# Side-chain recognition between a minibinder and an NYN domain-containing protein

An isoleucine near the start of a helix marked the binding site on the target, an NYN domain-containing protein. Beside it lay a nonpolar surface bordered by charged residues and a strand.

Target sequence: MFYKDENLALFIDGPNFYSTARALQFDVDYKRLLEAFQTKGRLLRASYFTPLADTDDHVAIRPLVDWMQYNGWNVVTKPAKVFEAEDGRKRIKGNTDIEMAVEVMKLAPAIAHAVLFTGNRDFTPLVTFLQERGTRVTVVSSMRTQPPMIADDLRRAADAFVELDTLRDAIARKARDGAAA

Starting sequence of the 94-residue minibinder: MSEIRKLVFDTLIKAAKKFSDLDDYEETDNVIRRFITFRGNKYFLSVEKDEEDGEYYVEATPVINGEIEEEALDNSALLRFVIDLFAELEKEEQ

The structures and changes in binding described here were all predicted, and none was measured.

Initially, binder helices 1 and 2 met at this isoleucine, target Ile98, while binder strand 3 ran alongside target Lys78 and Pro79. Each variant was made from the best binder so far, termed the parent, and its mutations were carried forward only if it improved on that parent.

## The helical face and its margins

The Val8Phe, Asp53Leu and Arg80Gly variant was predicted to lose affinity. In helix 1, Phe8 touched target Ile98 and Val102, as valine had. Loop residue Leu53 traded a salt bridge with target Lys81 for contact with Pro79, while Gly80 in helix 2 gave up both the salt bridge to target Asp122 and contact with Pro125. The lost charge pairs may have outweighed new contacts elsewhere, although no mutation was tested alone.

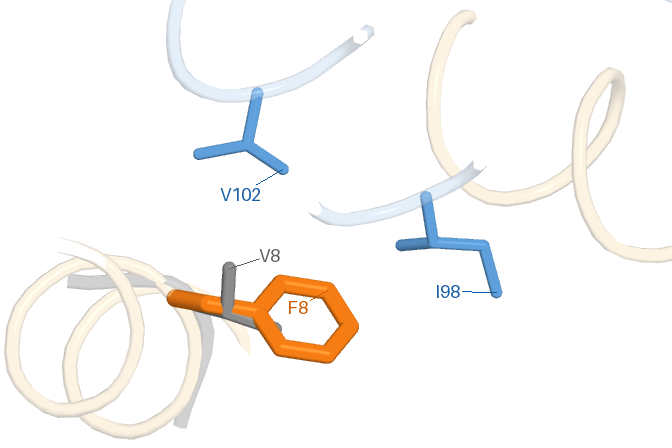
Val8Phe beside target Ile98 and Val102, with the old side chain gray, the new one orange and target residues blue. Each close-up shows one of several predicted models, with close polar atoms joined by dashes; the description keeps to bonds found in a majority of the models.

For Ile83Gly, the prediction was, in short, much worse binding. Ile83 had projected from helix 2 among target Ala101, Met105, Pro125 and Leu126, and without it the binder could not be placed reliably. Glycine presumably left this hydrophobic patch uncovered and may also have loosened the helix.

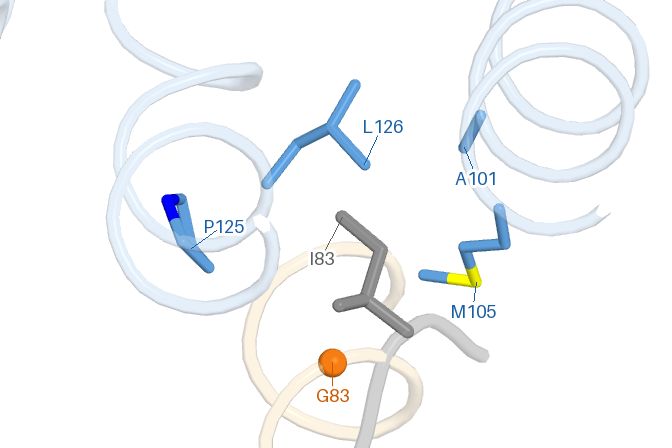
Ile83Gly with target Ala101, Met105, Pro125 and Leu126.

Compared with the parent, the binder carrying Glu59Asp, Arg80Glu and Ile83Ala showed a large loss of computed affinity. No dependable bound arrangement emerged, so only the former contacts offered clues. The mutations shortened the strand 3 partner of target Arg91, put an acid where arginine had paired with target Asp122, and again removed nonpolar bulk from binder position 83.

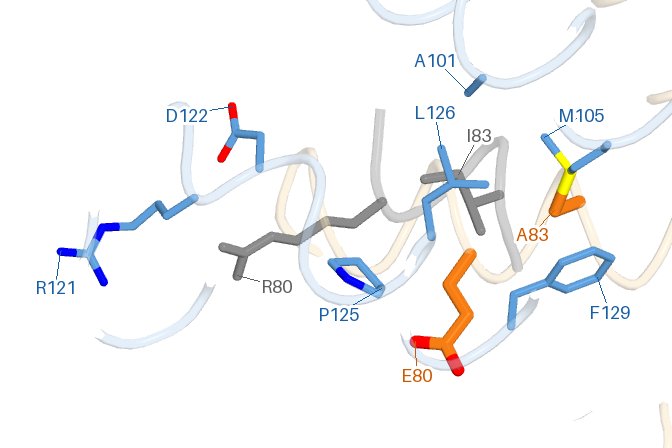
Ile83Ala and Arg80Glu near target Met105, Asp122, Pro125 and Leu126.

Introducing Arg5Trp produced essentially no shift in predicted binding. This helix 1 residue exchanged a hydrogen bond to the backbone of target Thr77 for packing against Lys78 and Glu99. The interactions may have been of similar value, and arginine was retained.

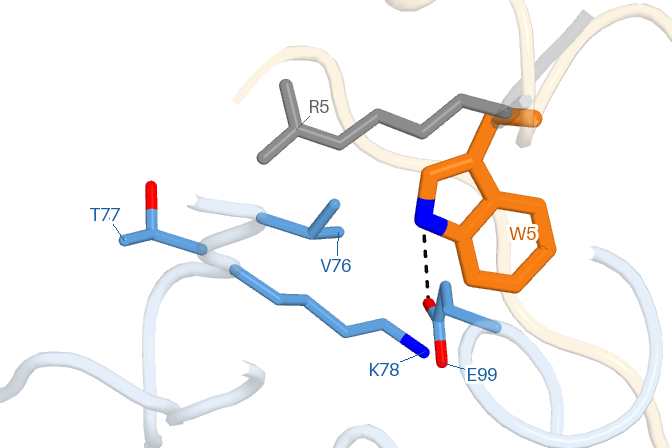
Arg5Trp with target Val76, Thr77, Lys78 and Glu99.

The Phe86Val variant was expected to associate with the target far more readily, and it became the parent. Valine in helix 2 touched target Met105, just as phenylalanine had. Elsewhere, binder Thr11, Tyr57 and Arg80 gained packing against target Lys106, Lys78 and Asp122, respectively, while binder Glu90 lost its salt bridge to Arg133. These scattered changes suggested that removing the bulky ring let the binder settle more comfortably.

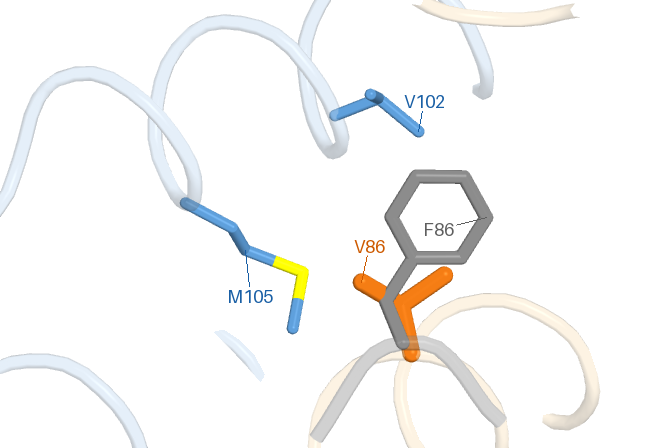
Phe86Val beside target Val102 and Met105.

## The strand and the polar rim

The Glu55Asn, Arg80Lys and Glu90Ser variant lost affinity in the prediction. Asn55 in strand 3 preserved contact with target Lys78 and Pro79. In helix 2, however, Lys80 lost the salt bridge to target Asp122 and only grazed Pro125, while Ser90 gave up the parent's salt bridge to target Lys106 and scarcely reached Phe129. Positive charge alone apparently did not reproduce the reach and geometry of arginine.

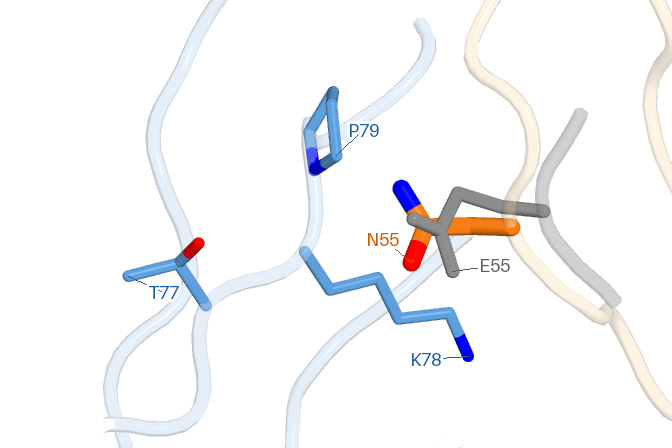
Glu55Asn with target Thr77, Lys78 and Pro79.

For Glu48Tyr, Tyr56Val and Asn75Asp, the computed verdict was better binding, and all were carried forward. Position 48 in strand 2 made no persistent target contact before or after, and Val56 in strand 3 kept the backbone hydrogen bond to target Lys78. In helix 2, Asp75 formed a hydrogen bond to target Asn95, which asparagine had only brushed. This was the visible gain, but its contribution could not be separated from the other mutations.

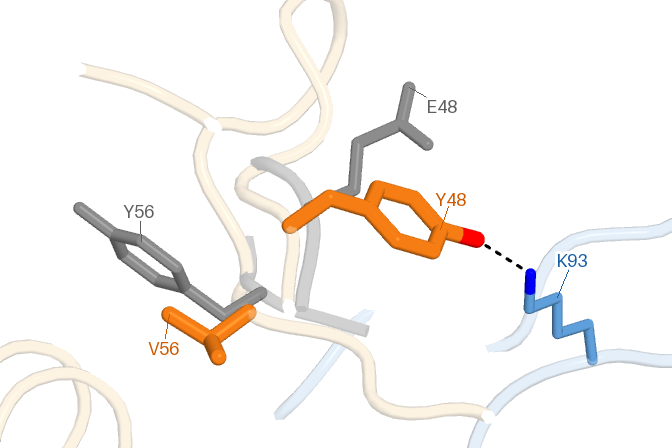
Tyr56Val and Glu48Tyr with target Lys93.

Relative to this new parent, the binder carrying Leu7Val, Val56Asp and Asp75Gln showed a loss of predicted affinity. The shorter Val7 in helix 1 still touched target Lys106 but no longer reached Val102, and binder Ile4 and Thr11 lost contact with target Glu99 and Lys106, respectively. Asp56 and Gln75 kept the existing hydrogen bonds. Looser helix packing and the poor strand propensity of aspartate were both plausible causes.

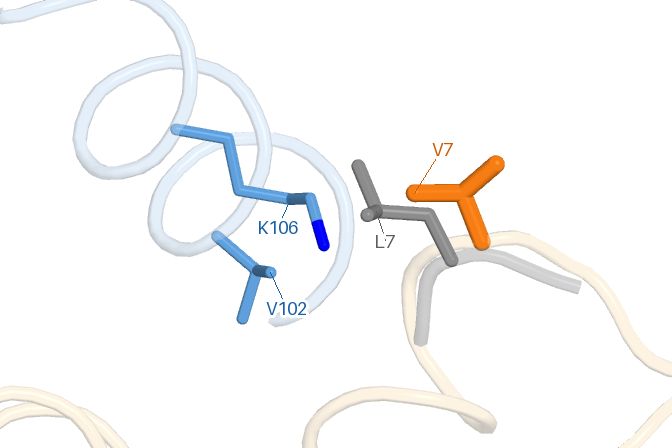
Leu7Val beside target Val102 and Lys106.

## The helix pair and the adjoining strand

Introducing Ile4Gln left modelled binding about the same, and the parent was kept. In helix 1, isoleucine had rested against target Val76, Glu99 and Glu103. Glutamine held on to Val76 and hydrogen-bonded to the Glu99 backbone, so a polar interaction seemed to compensate for the lost packing.

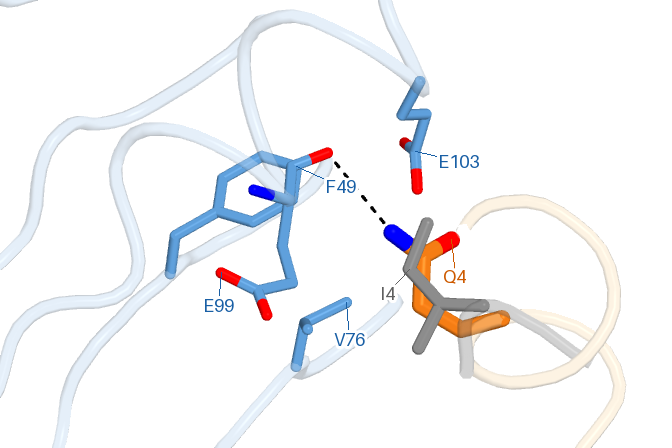
Ile4Gln with target Phe49, Val76, Glu99 and Glu103.

The Glu52Gln, Leu79His and Glu90Gln variant was predicted to associate far less readily than the parent, and it yielded no trustworthy complex. Loop position 52 had lacked a stable target contact, whereas Leu79 in helix 2 had nestled among target Asp97, Ile98, Asp122 and Phe123. A polar imidazole probably suited that recess poorly, although neutralizing binder Glu90, the partner of target Lys106, may have contributed.

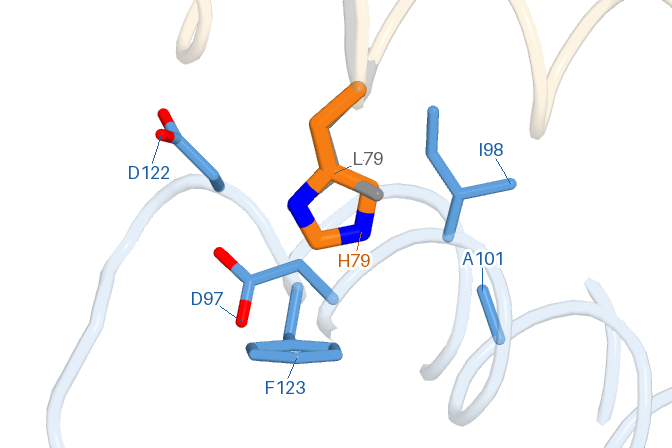
Leu79His among target Asp97, Ile98, Ala101, Asp122 and Phe123.

The Ile4Arg, Tyr48Glu and Val82Trp variant was computed to lose affinity. Arg4 retained only the contact with target Val76, and position 48 still made no lasting contact. Trp82 in helix 2 touched target Ile98 as valine had, but neighbouring binder Ile83 lost target Met105, and binder Leu7 lost Val102. Despite gains elsewhere, the large indole may have displaced useful packing.

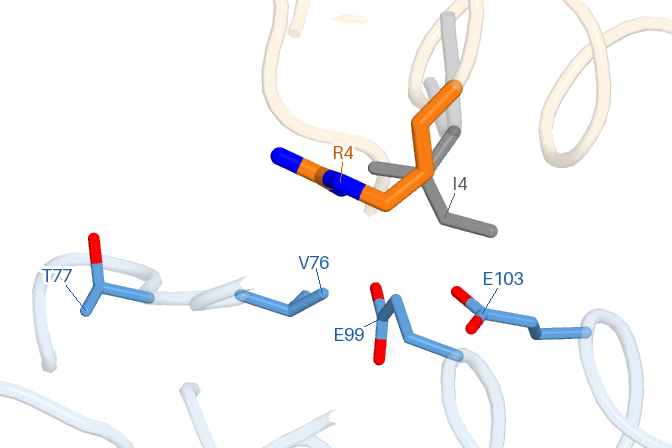
Ile4Arg with target Val76, Thr77, Glu99 and Glu103.

For Val56Arg, the prediction amounted to worse binding. The backbone hydrogen bond to target Lys78 survived, binder Arg5 gained one to the target Thr77 backbone, and binder Leu7 lost contact with Val102. These contacts did not clearly explain the result. A β-branched valine may have supported strand 3 better, which would also fit the variants involving tyrosine and aspartate here.

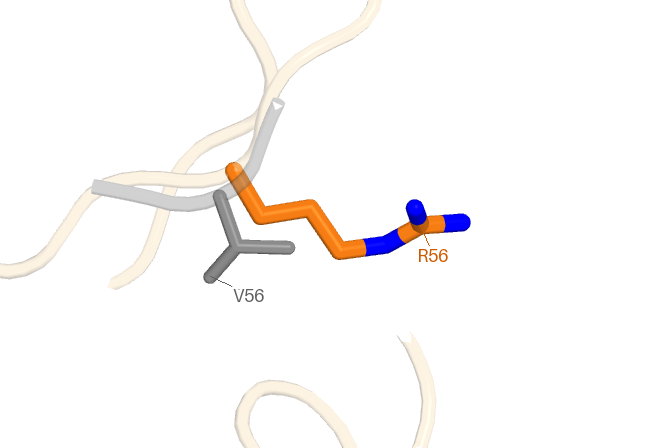
Val56Arg, with no target residue near enough to be drawn.

## Along the helices and at their ends

Against the parent, the binder carrying Thr11Gln, Leu78Tyr and Glu90Trp showed a large loss of expected affinity. Gln11 in helix 1 let go of target Lys106, while Tyr78 in helix 2 stayed on target Ile98. Trp90 lay against target Met105 and Lys106, abandoning the salt bridge and contact with Phe129. Binder Val56 and Tyr57 also lost their hold on target Lys78, and binder Ile83 lost Met105, suggesting that the added bulk had shifted the whole binder.

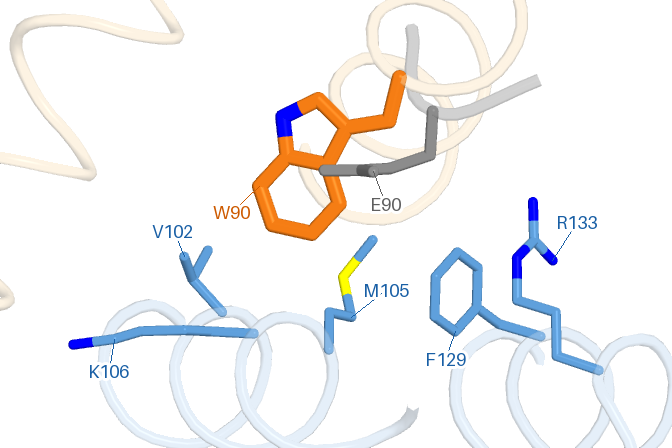
Glu90Trp near target Met105, Lys106, Phe129 and Arg133.

Introducing Asp75Tyr brought no appreciable shift in predicted binding, so aspartate stayed. Tyrosine replaced the hydrogen bond to target Asn95 with packing against Asn95, Asp97 and Ile98, and with hydrogen bonds to the Asp97 and Ile98 backbones. Negative charge therefore appeared dispensable here, and broader contact offered no evident advantage.

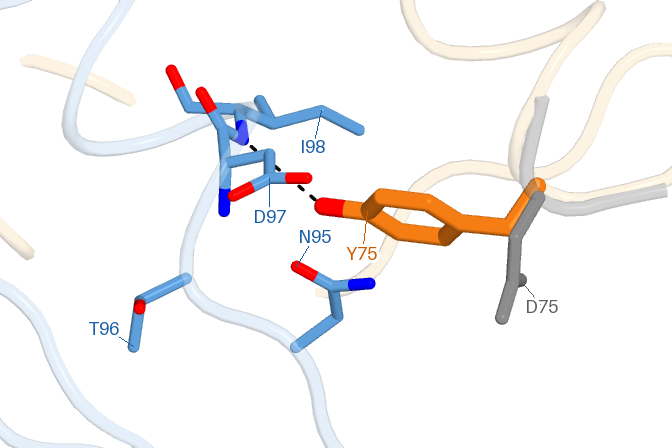
Asp75Tyr with target Asn95, Thr96, Asp97 and Ile98.

The Ile4Asn, Asp53Thr and Glu90Leu variant was modelled as associating more readily, and it replaced the parent. Asn4 kept contact with target Val76 and Glu99 while adding hydrogen bonds to Glu103 and the Glu99 backbone. Thr53 relinquished target Pro79 and the Lys81 salt bridge. Leu90 exchanged its own salt bridge for packing across target Met105, Lys106 and Phe129. Polar bonding in helix 1 and nonpolar coverage in helix 2 could both have helped, but neither was isolated.

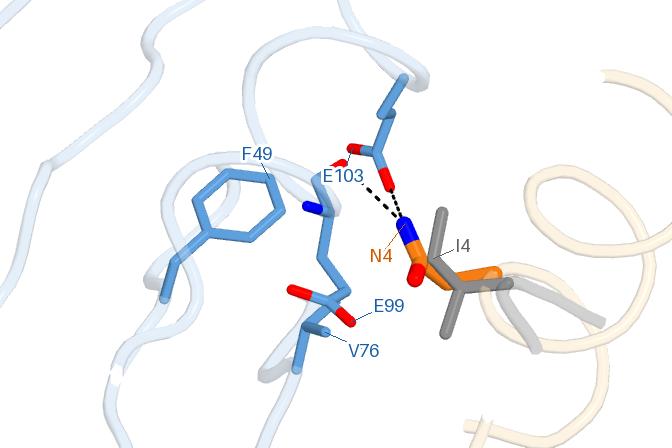
Ile4Asn with target Phe49, Val76, Glu99 and Glu103.

The Val8Leu, Tyr57Asp and Val86Leu variant lost predicted affinity. Leu8 still touched target Glu99 and Val102, Leu86 still touched target Met105, and Asp57 in strand 3 turned packing against target Lys78 into a salt bridge. Meanwhile, binder Asn4 lost target Glu99, and binder Thr11 lost Val102. The longer leucines may have held the helices away, consistent with the earlier variants involving phenylalanine at these positions, although removing the Tyr57 ring could also have mattered.

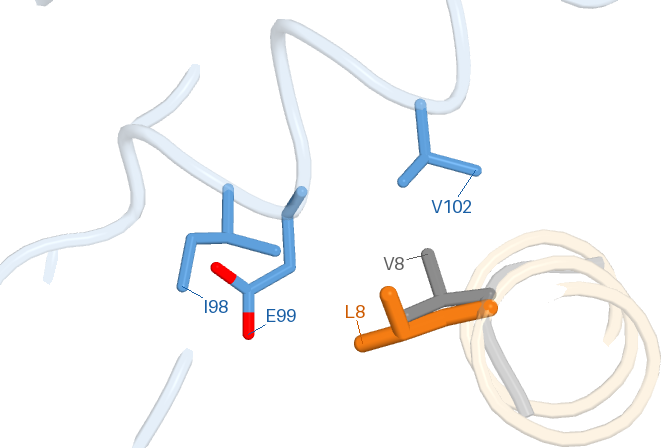
Val8Leu beside target Ile98, Glu99 and Val102.

## The interface as a whole

The best design combined Ile4Asn, Glu48Tyr, Asp53Thr, Tyr56Val, Asn75Asp, Phe86Val and Glu90Leu. It was predicted to bind far better than the starting minibinder, and its interface was modelled with confidence.

Final sequence: MSENRKLVFDTLIKAAKKFSDLDDYEETDNVIRRFITFRGNKYFLSVYKDEETGEVYVEATPVINGEIEEEALDDSALLRFVIDLVAELLKEEQ

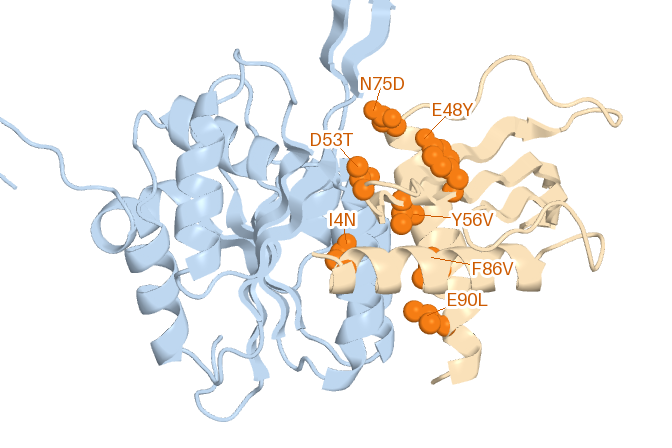
The final complex, with the target pale blue, the binder pale orange and side chains that differ from the start as orange spheres.

The predictions favored an aliphatic core on binder helix 2: Leu79 against target Ile98 and Phe123, Ile83 against target Ala101, Met105, Pro125 and Leu126, and Leu78 and Val82 over target Ile98. Single mutations gave the clearest support for Ile83 and for a compact Val86 beside target Met105. On helix 1, Leu7, Val8 and Thr11 covered the area around target Val102 and Lys106.

Around this core, the favored design paired Arg80 with target Asp122 and placed strand-forming Val56 at the backbone bond to target Lys78, with Tyr57 alongside. With less certain individual benefit, it offered hydrogen-bonding side chains at binder positions 4 and 75 and a leucine at 90. The predictions argued against stripping the side chain from position 83, placing phenylalanine at 86 or putting arginine at 56. Combined mutations also cautioned against a polar residue at 79, replacing Arg80, shortening Leu7, and adding bulk at 8, 78 or 82.